Interviewer: The target is a DUF211 domain-containing protein from Gammaproteobacteria: MAIIRRIILDVLKPHQPKASEFAMTLADLGNEYQVHLAVIEVDENTESVQLEIKAPNINFELVQAAIIDMGASLHSIDEVDAISQSKFSQQD

The starting antibody Fv, numbered sequentially along each chain, is: VH: EVQLVESGGGLVQPGGSLRLSCAASGFPINKFGMNWVRQAPGKGLEWVGEIKSRPRSDTTHYAESVKGRFTISRDDSKNSLYLQMNSLKTEDTAVYYCARHGAVWSLFDDPELYLSPWGQGTTVTVSS VL: DIVMTQTPLSLSVTPGQPASISCKSSQSLVLSNGYTLFNWVLQKPGQSPQRLIYEASNRASGVPDRFSGSGSGTDFTLKISRVEAEDVGVYYCMQELKGTTFGQGTKLEIK

A model of the two together, with the target as the first chain:
């Protein structure tokens, strides 16, 4: 079973929430999420950001849902690092 | 290294046409808004127009003095920006620069992404 | 269109003395998230323009700390605490909120 360890996303967001709040919200989505956000371009209404998310196991659907919930749109998935995982389940 | 290099300038008669090119290296040109800016001899900087990034649908905007005569476009496969200039006037005589929009900055730690490069310019002379 | 009005249009300064340049915009350049889309640009003789200050008060990489920017809303100031010979050139203020427009430029010379 493969899991995602790293993604780079191109996102267009409203000015609110602020970029720091946006990044912190994404970092709170799971254990050991590391979020790097670079503001690429700002105009009157929106800002383009590049997001790098690293984690032991990224839940991409949750990340995408959080982006949409904050009023932003995902324009592209620029990079994805996936690795294979042991067949052992961590289920209780 | 981030770099912009303009080319295509030259001497042209009034009413003529010219196409300027701006080759980008070190960054993907379609992820950023791009400007054309000109400077007439002995004068200040004048914005000519812009093309927005791909996430903003590549929309273009122009200064009133060039609207309808100039067209900005981008070719992603060549990582290049273009300025098509038609119906040229003597008032269009200038050094033309391409420039990347706005500062790129990180909230956390990497200020080097922050450069807003300008090219070295290419000279357009419109005279009869 | 946003109009940028720059004063003075020229300065002649003795080396080691301070200099100050003002810029006023016809409308506020501050966004709801606090970003200020205002920059200072320097064009040294024979060179392309280069960013000096971004977001009103932040020095670009390699810019000496004798340069400082301040202001908010519509009123902005660039200060040079001690002018040096290498500071000669034309200083432009610049907005990026709606398109891009520049001030008229301030030519700085050494007496």

Designer: Every structure and binding outcome here is computed rather than measured.

Interviewer: The first mutant combines VH G33E, VH R56N and VL Y35L. VH Gly33 hydrogen-bonds to target Glu41, VH Arg56 forms salt bridges with target Glu41 and Asp43, and VL Tyr35 rests on target Val42. True or false: predicted binding falls below the start, our baseline.

Designer: True. No reliable pose emerges. A glutamate beside target Glu41 may crowd and repel it, but no single change can be blamed.

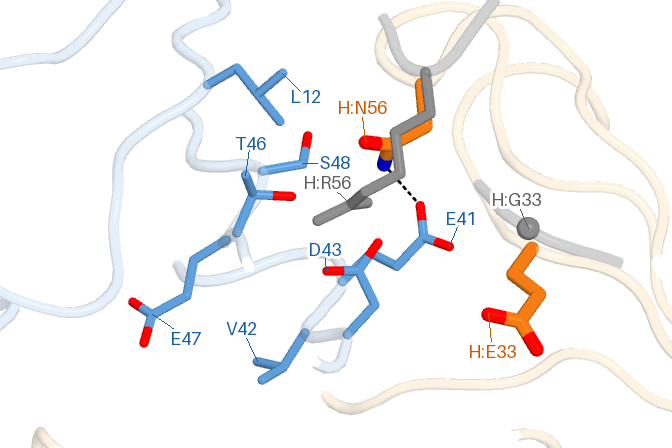
VH R56N and G33E near target Glu41 and Asp43, with old side chains gray, new ones orange and target residues blue. The close-ups each come from a single predicted structure, whose polar contacts are dashed; the text counts only contacts that most of the models share.

Interviewer: VH Arg54 has no stable contact, while VL Leu31 and Leu97 both touch target Glu44. Is VH R54N with VL L31R and L97R expected to increase affinity?

Designer: No, little change is expected, so the baseline stays. VH Asn54 hydrogen-bonds to target His75 and VL Arg31 pairs with target Glu44, but VH Arg56 loses its bridge to target Glu41. Gains and losses may cancel.

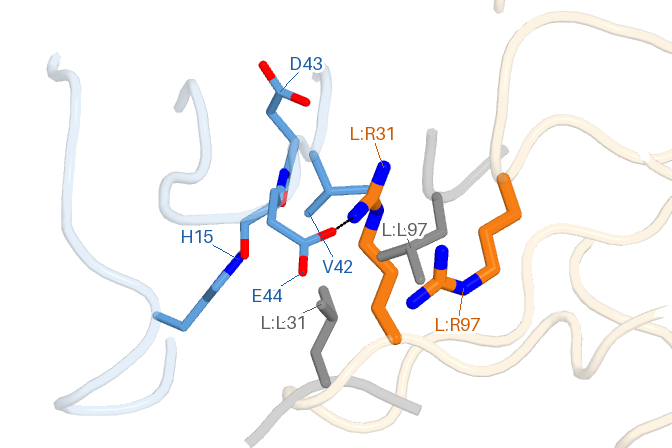
VL L31R and L97R near target Val42, Asp43 and Glu44.

Interviewer: Next come VH R54T, VL S32L and VL N33W. VL Ser32 hydrogen-bonds to target Gln16, and VL Asn33 to target His15 and Glu47. I need something at least as good as the baseline. Does this qualify?

Designer: Yes, it is predicted to match the baseline, which stays. VL Trp33 lies against target His15, Gln16 and Lys18, perhaps offsetting the lost hydrogen bonds.

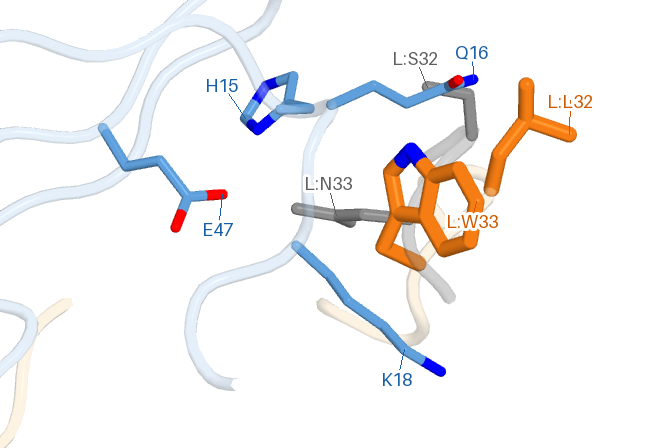
VL N33W and S32L near target His15, Gln16, Lys18 and Glu47.

Interviewer: VH Val104 sits against target Ile40. Does V104T help or hurt?

Designer: Neither, in the prediction. Threonine only grazes target Val39 and Ile40, but its valine-like branched shape may suffice.

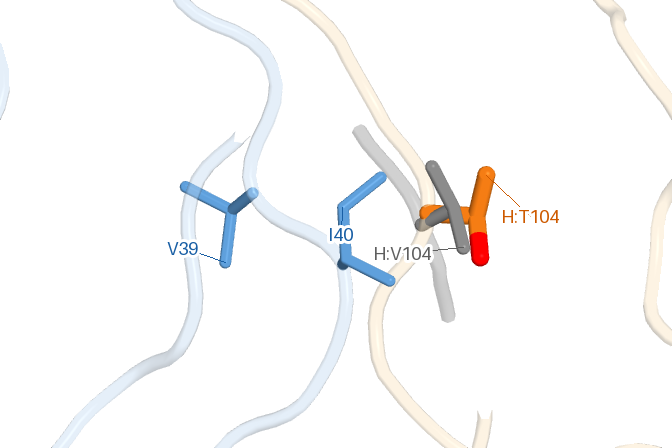
VH V104T beside target Val39 and Ile40.

Interviewer: VH Phe108 touches target Ala23, on a helix. True or false: with F108R, predicted binding is weaker.

Designer: False; it is predicted to bind better, and becomes the baseline. The arginine lies against target His36, on a strand, and VH Pro55 gains contact with target Leu12. A long polar side chain may suit that strand surface, though the shifted pose could also contribute.

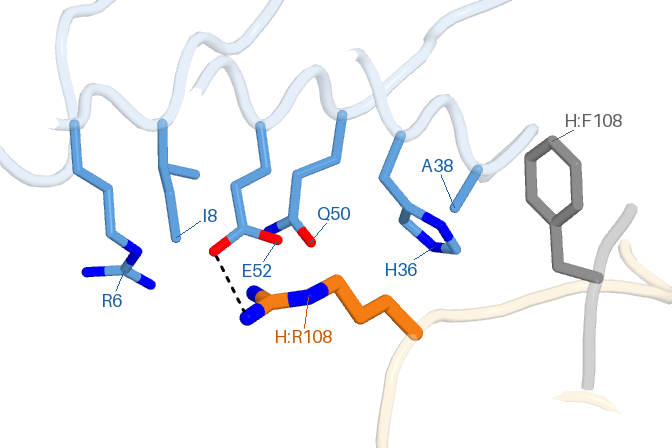
VH F108R near target His36, Gln50 and Glu52, with the old binder laid onto the new pose.

Interviewer: VH Ser106 brushes target Ala38 and Val39. Is S106V expected to raise affinity?

Designer: No, it should stay about level. Valine only skims target Val39, probably burying little extra surface.

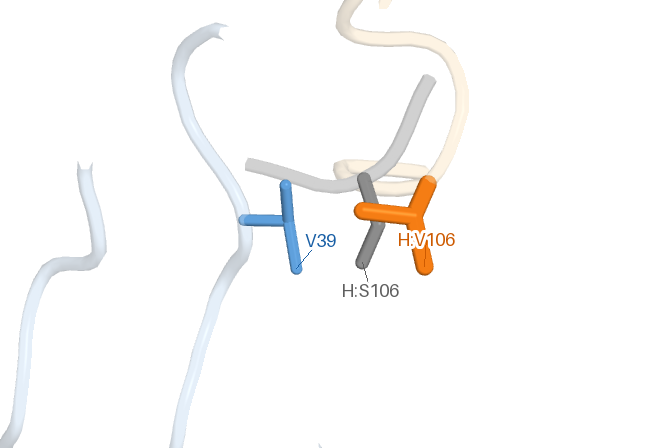
VH S106V beside target Val39.

Interviewer: VH Ser53 lightly touches target Glu41 and Ser48. Does S53I at least equal the baseline?

Designer: No, it is predicted to fall short. Isoleucine makes the same faint contacts, so they don't explain the drop. A bulky hydrophobic group may fit this polar spot poorly.

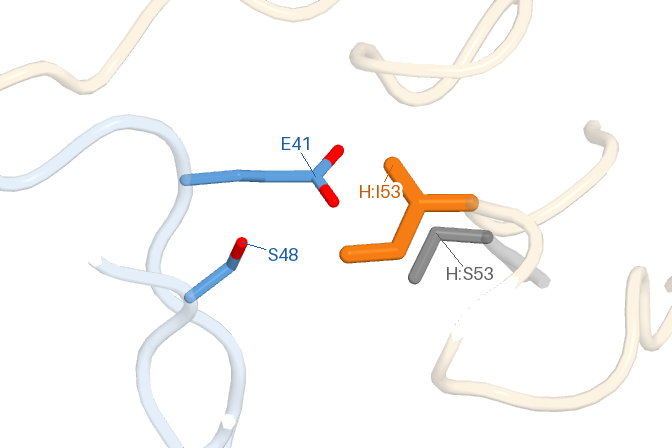
VH S53I beside target Glu41 and Ser48.

Interviewer: At that same serine, does VH S53K help or hurt?

Designer: It hurts predicted binding badly, leaving no trustworthy pose. Lysine could in principle pair with target Glu41, but both larger replacements lose, suggesting that space is limiting.

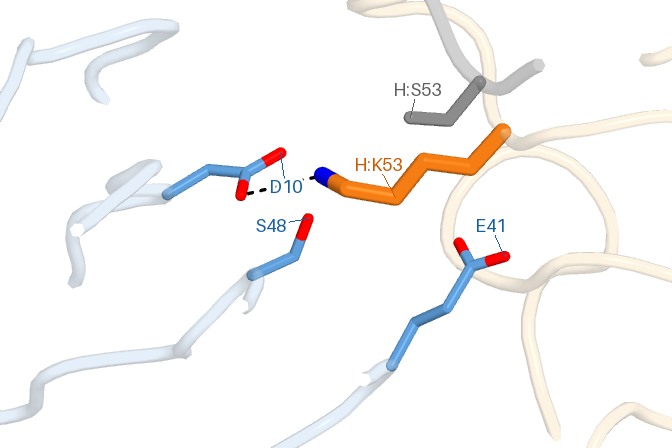
VH S53K near target Asp10, Glu41 and Ser48.

Interviewer: VH Phe32 leans on target Ile40. True or false: F32I weakens predicted binding.

Designer: False; it is modelled to bind about as well. Isoleucine contacts target Glu41 instead, perhaps trading one packing contact for another.

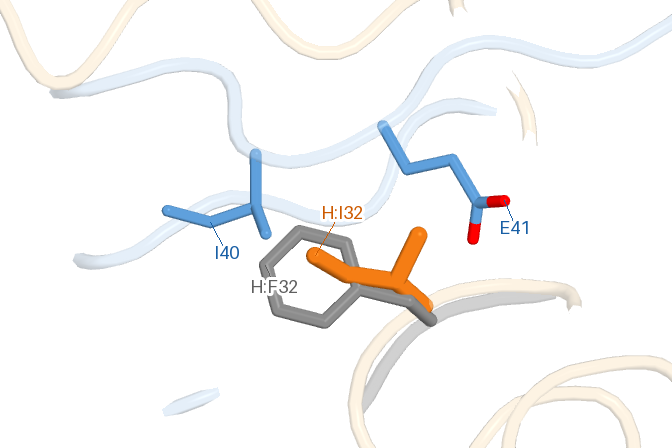
VH F32I beside target Ile40 and Glu41.

Interviewer: VH Arg56 bridges to target Glu41 and Asp43 and hydrogen-bonds to target Thr46 and Ser48. Is R56G expected to increase affinity?

Designer: No; no real change is expected. That network disappears, but VH Ser53 gains hydrogen bonds to target Glu41 and VH Lys52 settles against it. Neighbors may compensate, and exposed salt bridges often contribute less than their appearance suggests.

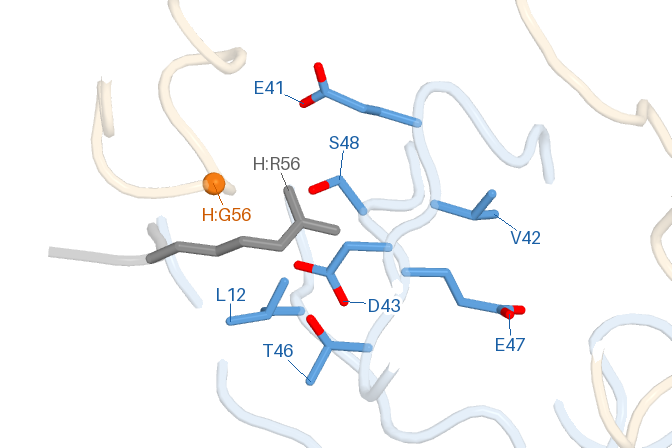
VH R56G near target Glu41, Asp43, Thr46 and Ser48.

Interviewer: VH His101 hydrogen-bonds to target Glu41 and also touches target Asp43. Does H101N clear the bar set by the baseline?

Designer: No, its predicted binding is weaker. The shorter asparagine scarcely reaches target Ile40 and Glu41, and VH Pro55 loses target Leu12. VH Ser53 gains a bond to target Glu41, apparently without making up the difference.

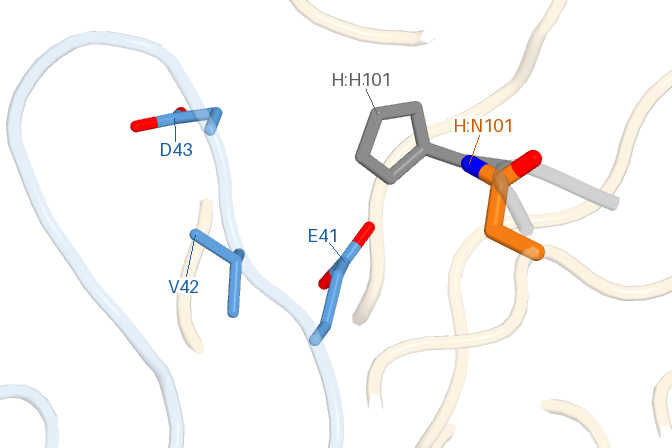
VH H101N near target Glu41, Val42 and Asp43.

Interviewer: Now take VH H101L, VH R108F and VL L31T. The old residues touch target Glu41 and Asp43, His36, and His15 and Glu44, respectively. Does the combination help or hurt?

Designer: Neither, as modelled, so the baseline stays. VH Leu101 makes no lasting contact, VH Phe108 keeps target His36, and VL Thr31 keeps target His15. New contacts, including a hydrogen bond from VL Tyr35 to target Glu47, may compensate. In this combination, neither VH His101 nor Arg108 looks indispensable.

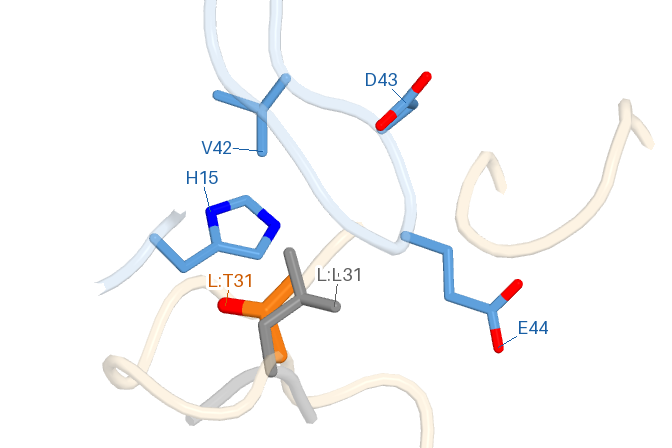
VL L31T near target His15 and Glu44.

Interviewer: Back to VH Phe32, against target Ile40. True or false: F32M is predicted to bind less well.

Designer: False; the prediction is about level. Methionine only brushes target Ile40 and Glu41, which suggests the aromatic ring isn't essential.

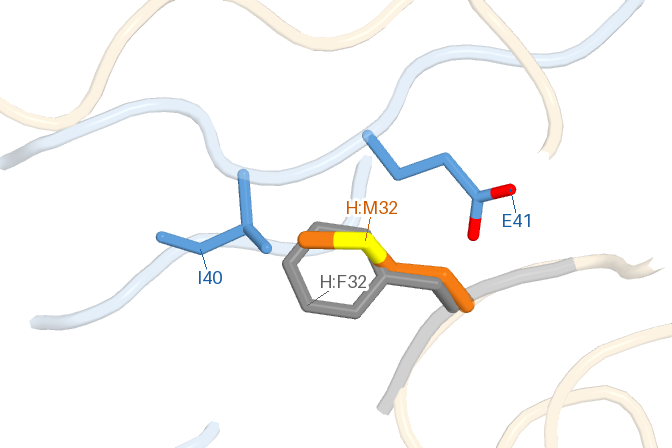
VH F32M beside target Ile40 and Glu41.

Interviewer: Consider VH H101Q, VH P111D and VL E96R. The histidine bonds to target Glu41, while the other two have no consistent target contact. Is higher affinity expected?

Designer: Yes, an increase is expected, and all three enter the baseline. VH Gln101 grazes target Glu41, VL Arg96 grazes target Ile40, and VH Asp111 has no steady partner. Meanwhile VH Ser53 bonds to target Glu41 and VH Pro55 reaches target Asp10, though VH Lys52 loses its bridge to target Asp43. The benefit may come from reseating the binder, and no one change can take the credit.

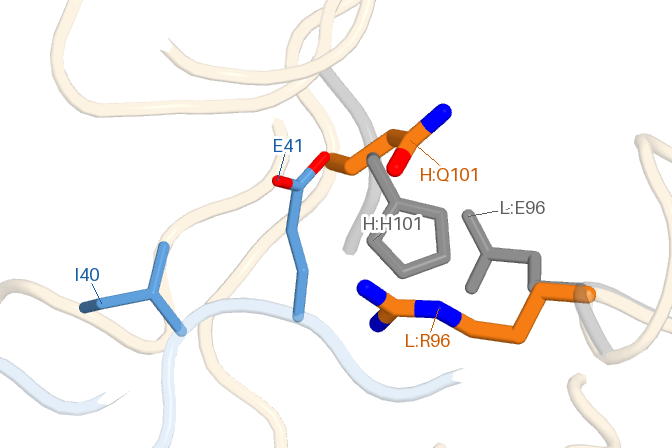
VH H101Q and VL E96R near target Ile40 and Glu41, with the old binder laid onto the new pose.

Interviewer: VH Pro55 rests against target Asp10 and His75. Is P55I at least as good as this baseline?

Designer: Yes, it is predicted to surpass it by far, and is carried forward. Isoleucine keeps both contacts and adds target Val11 and Leu12, so its larger hydrophobic side chain probably covers this strand patch more fully. Hydrogen bonds also appear from VH Lys31 to target Ser76 and from VH Asp111 to target His36.

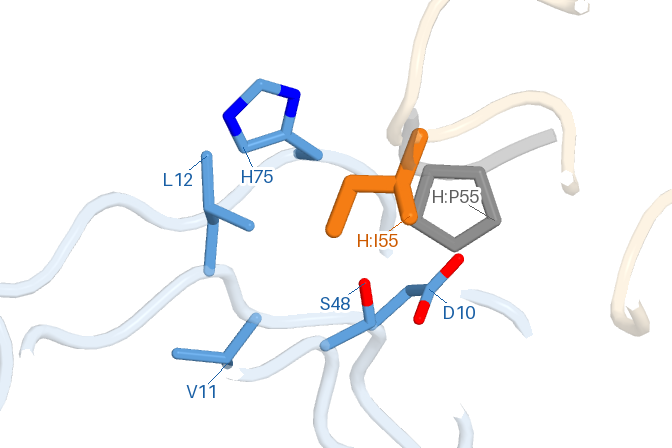
VH P55I near target Asp10, Val11, Leu12 and His75.

Interviewer: VL Tyr35 now lies against target Val39, Val42 and Glu47, hydrogen-bonding to the glutamate. Does Y35T help or hurt?

Designer: It hurts predicted binding. Threonine holds none of those contacts, probably because it is too short to cover the valines or bring its hydroxyl to the glutamate.

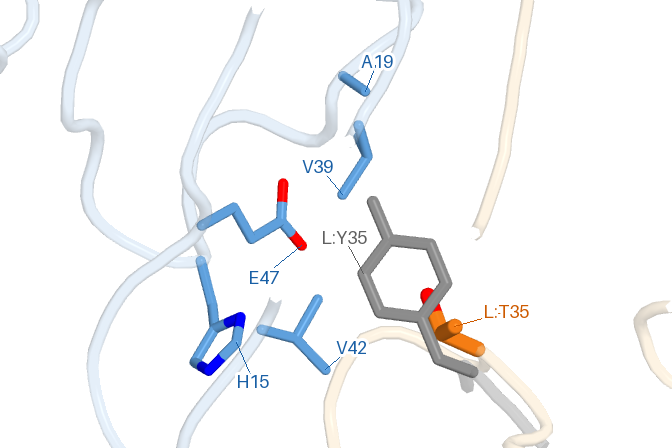
VL Y35T near target Val39, Val42 and Glu47.

Interviewer: VH Phe32 still contacts target Ile40. True or false: with F32Y, predicted binding drops below the baseline.

Designer: True, it is expected to bind less well. Tyrosine keeps that contact, so the contacts offer no explanation. Since isoleucine and methionine are tolerated in an earlier baseline, the polar hydroxyl may be the problem.

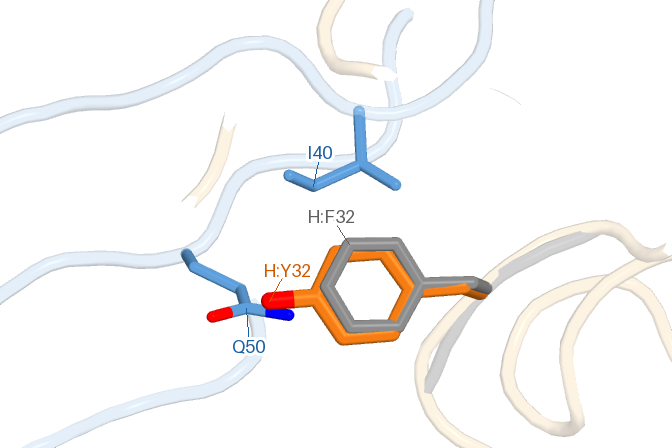
VH F32Y beside target Ile40 and Gln50.

Interviewer: Which design is best overall?

Designer: The one carrying VH P55I, H101Q, F108R and P111D with VL E96R. It has a confidently modelled interface and is predicted to bind far better than the start. Its sequence is: VH: EVQLVESGGGLVQPGGSLRLSCAASGFPINKFGMNWVRQAPGKGLEWVGEIKSRIRSDTTHYAESVKGRFTISRDDSKNSLYLQMNSLKTEDTAVYYCARQGAVWSLRDDDELYLSPWGQGTTVTVSS VL: DIVMTQTPLSLSVTPGQPASISCKSSQSLVLSNGYTLFNWVLQKPGQSPQRLIYEASNRASGVPDRFSGSGSGTDFTLKISRVEAEDVGVYYCMQRLKGTTFGQGTKLEIK

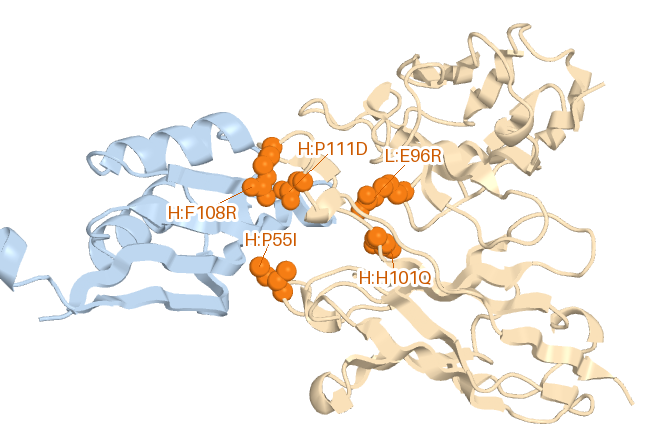
The final complex, with the target pale blue, the binder pale orange and side chains that differ from the start as orange spheres.

Interviewer: What does this target want from a binder?

Designer: The predictions favor close packing along its strands. The clearest preferences are hydrophobic isoleucine at VH 55, over target Val11 and Leu12, and tyrosine at VL 35, spanning target Val39, Val42 and Glu47. Arginine is favored at VH 108, beside target His36. In the final model, the backbones of VH Val104, Trp105 and Leu107 pair with target Leu37 and Val39, and positively charged VH Lys31 meets target Asp10 and Asp78.

Around target Glu41, the predictions favor a small serine at VH 53, flanked by VH Gly33 and Arg56, though the arginine appears replaceable. VH Gln101 is supported only together with VH Asp111 and VL Arg96. VH 32 does best staying nonpolar near target Ile40. The predictions disfavor bulk at VH 53, tyrosine at VH 32, asparagine at VH 101 and a short side chain at VL 35.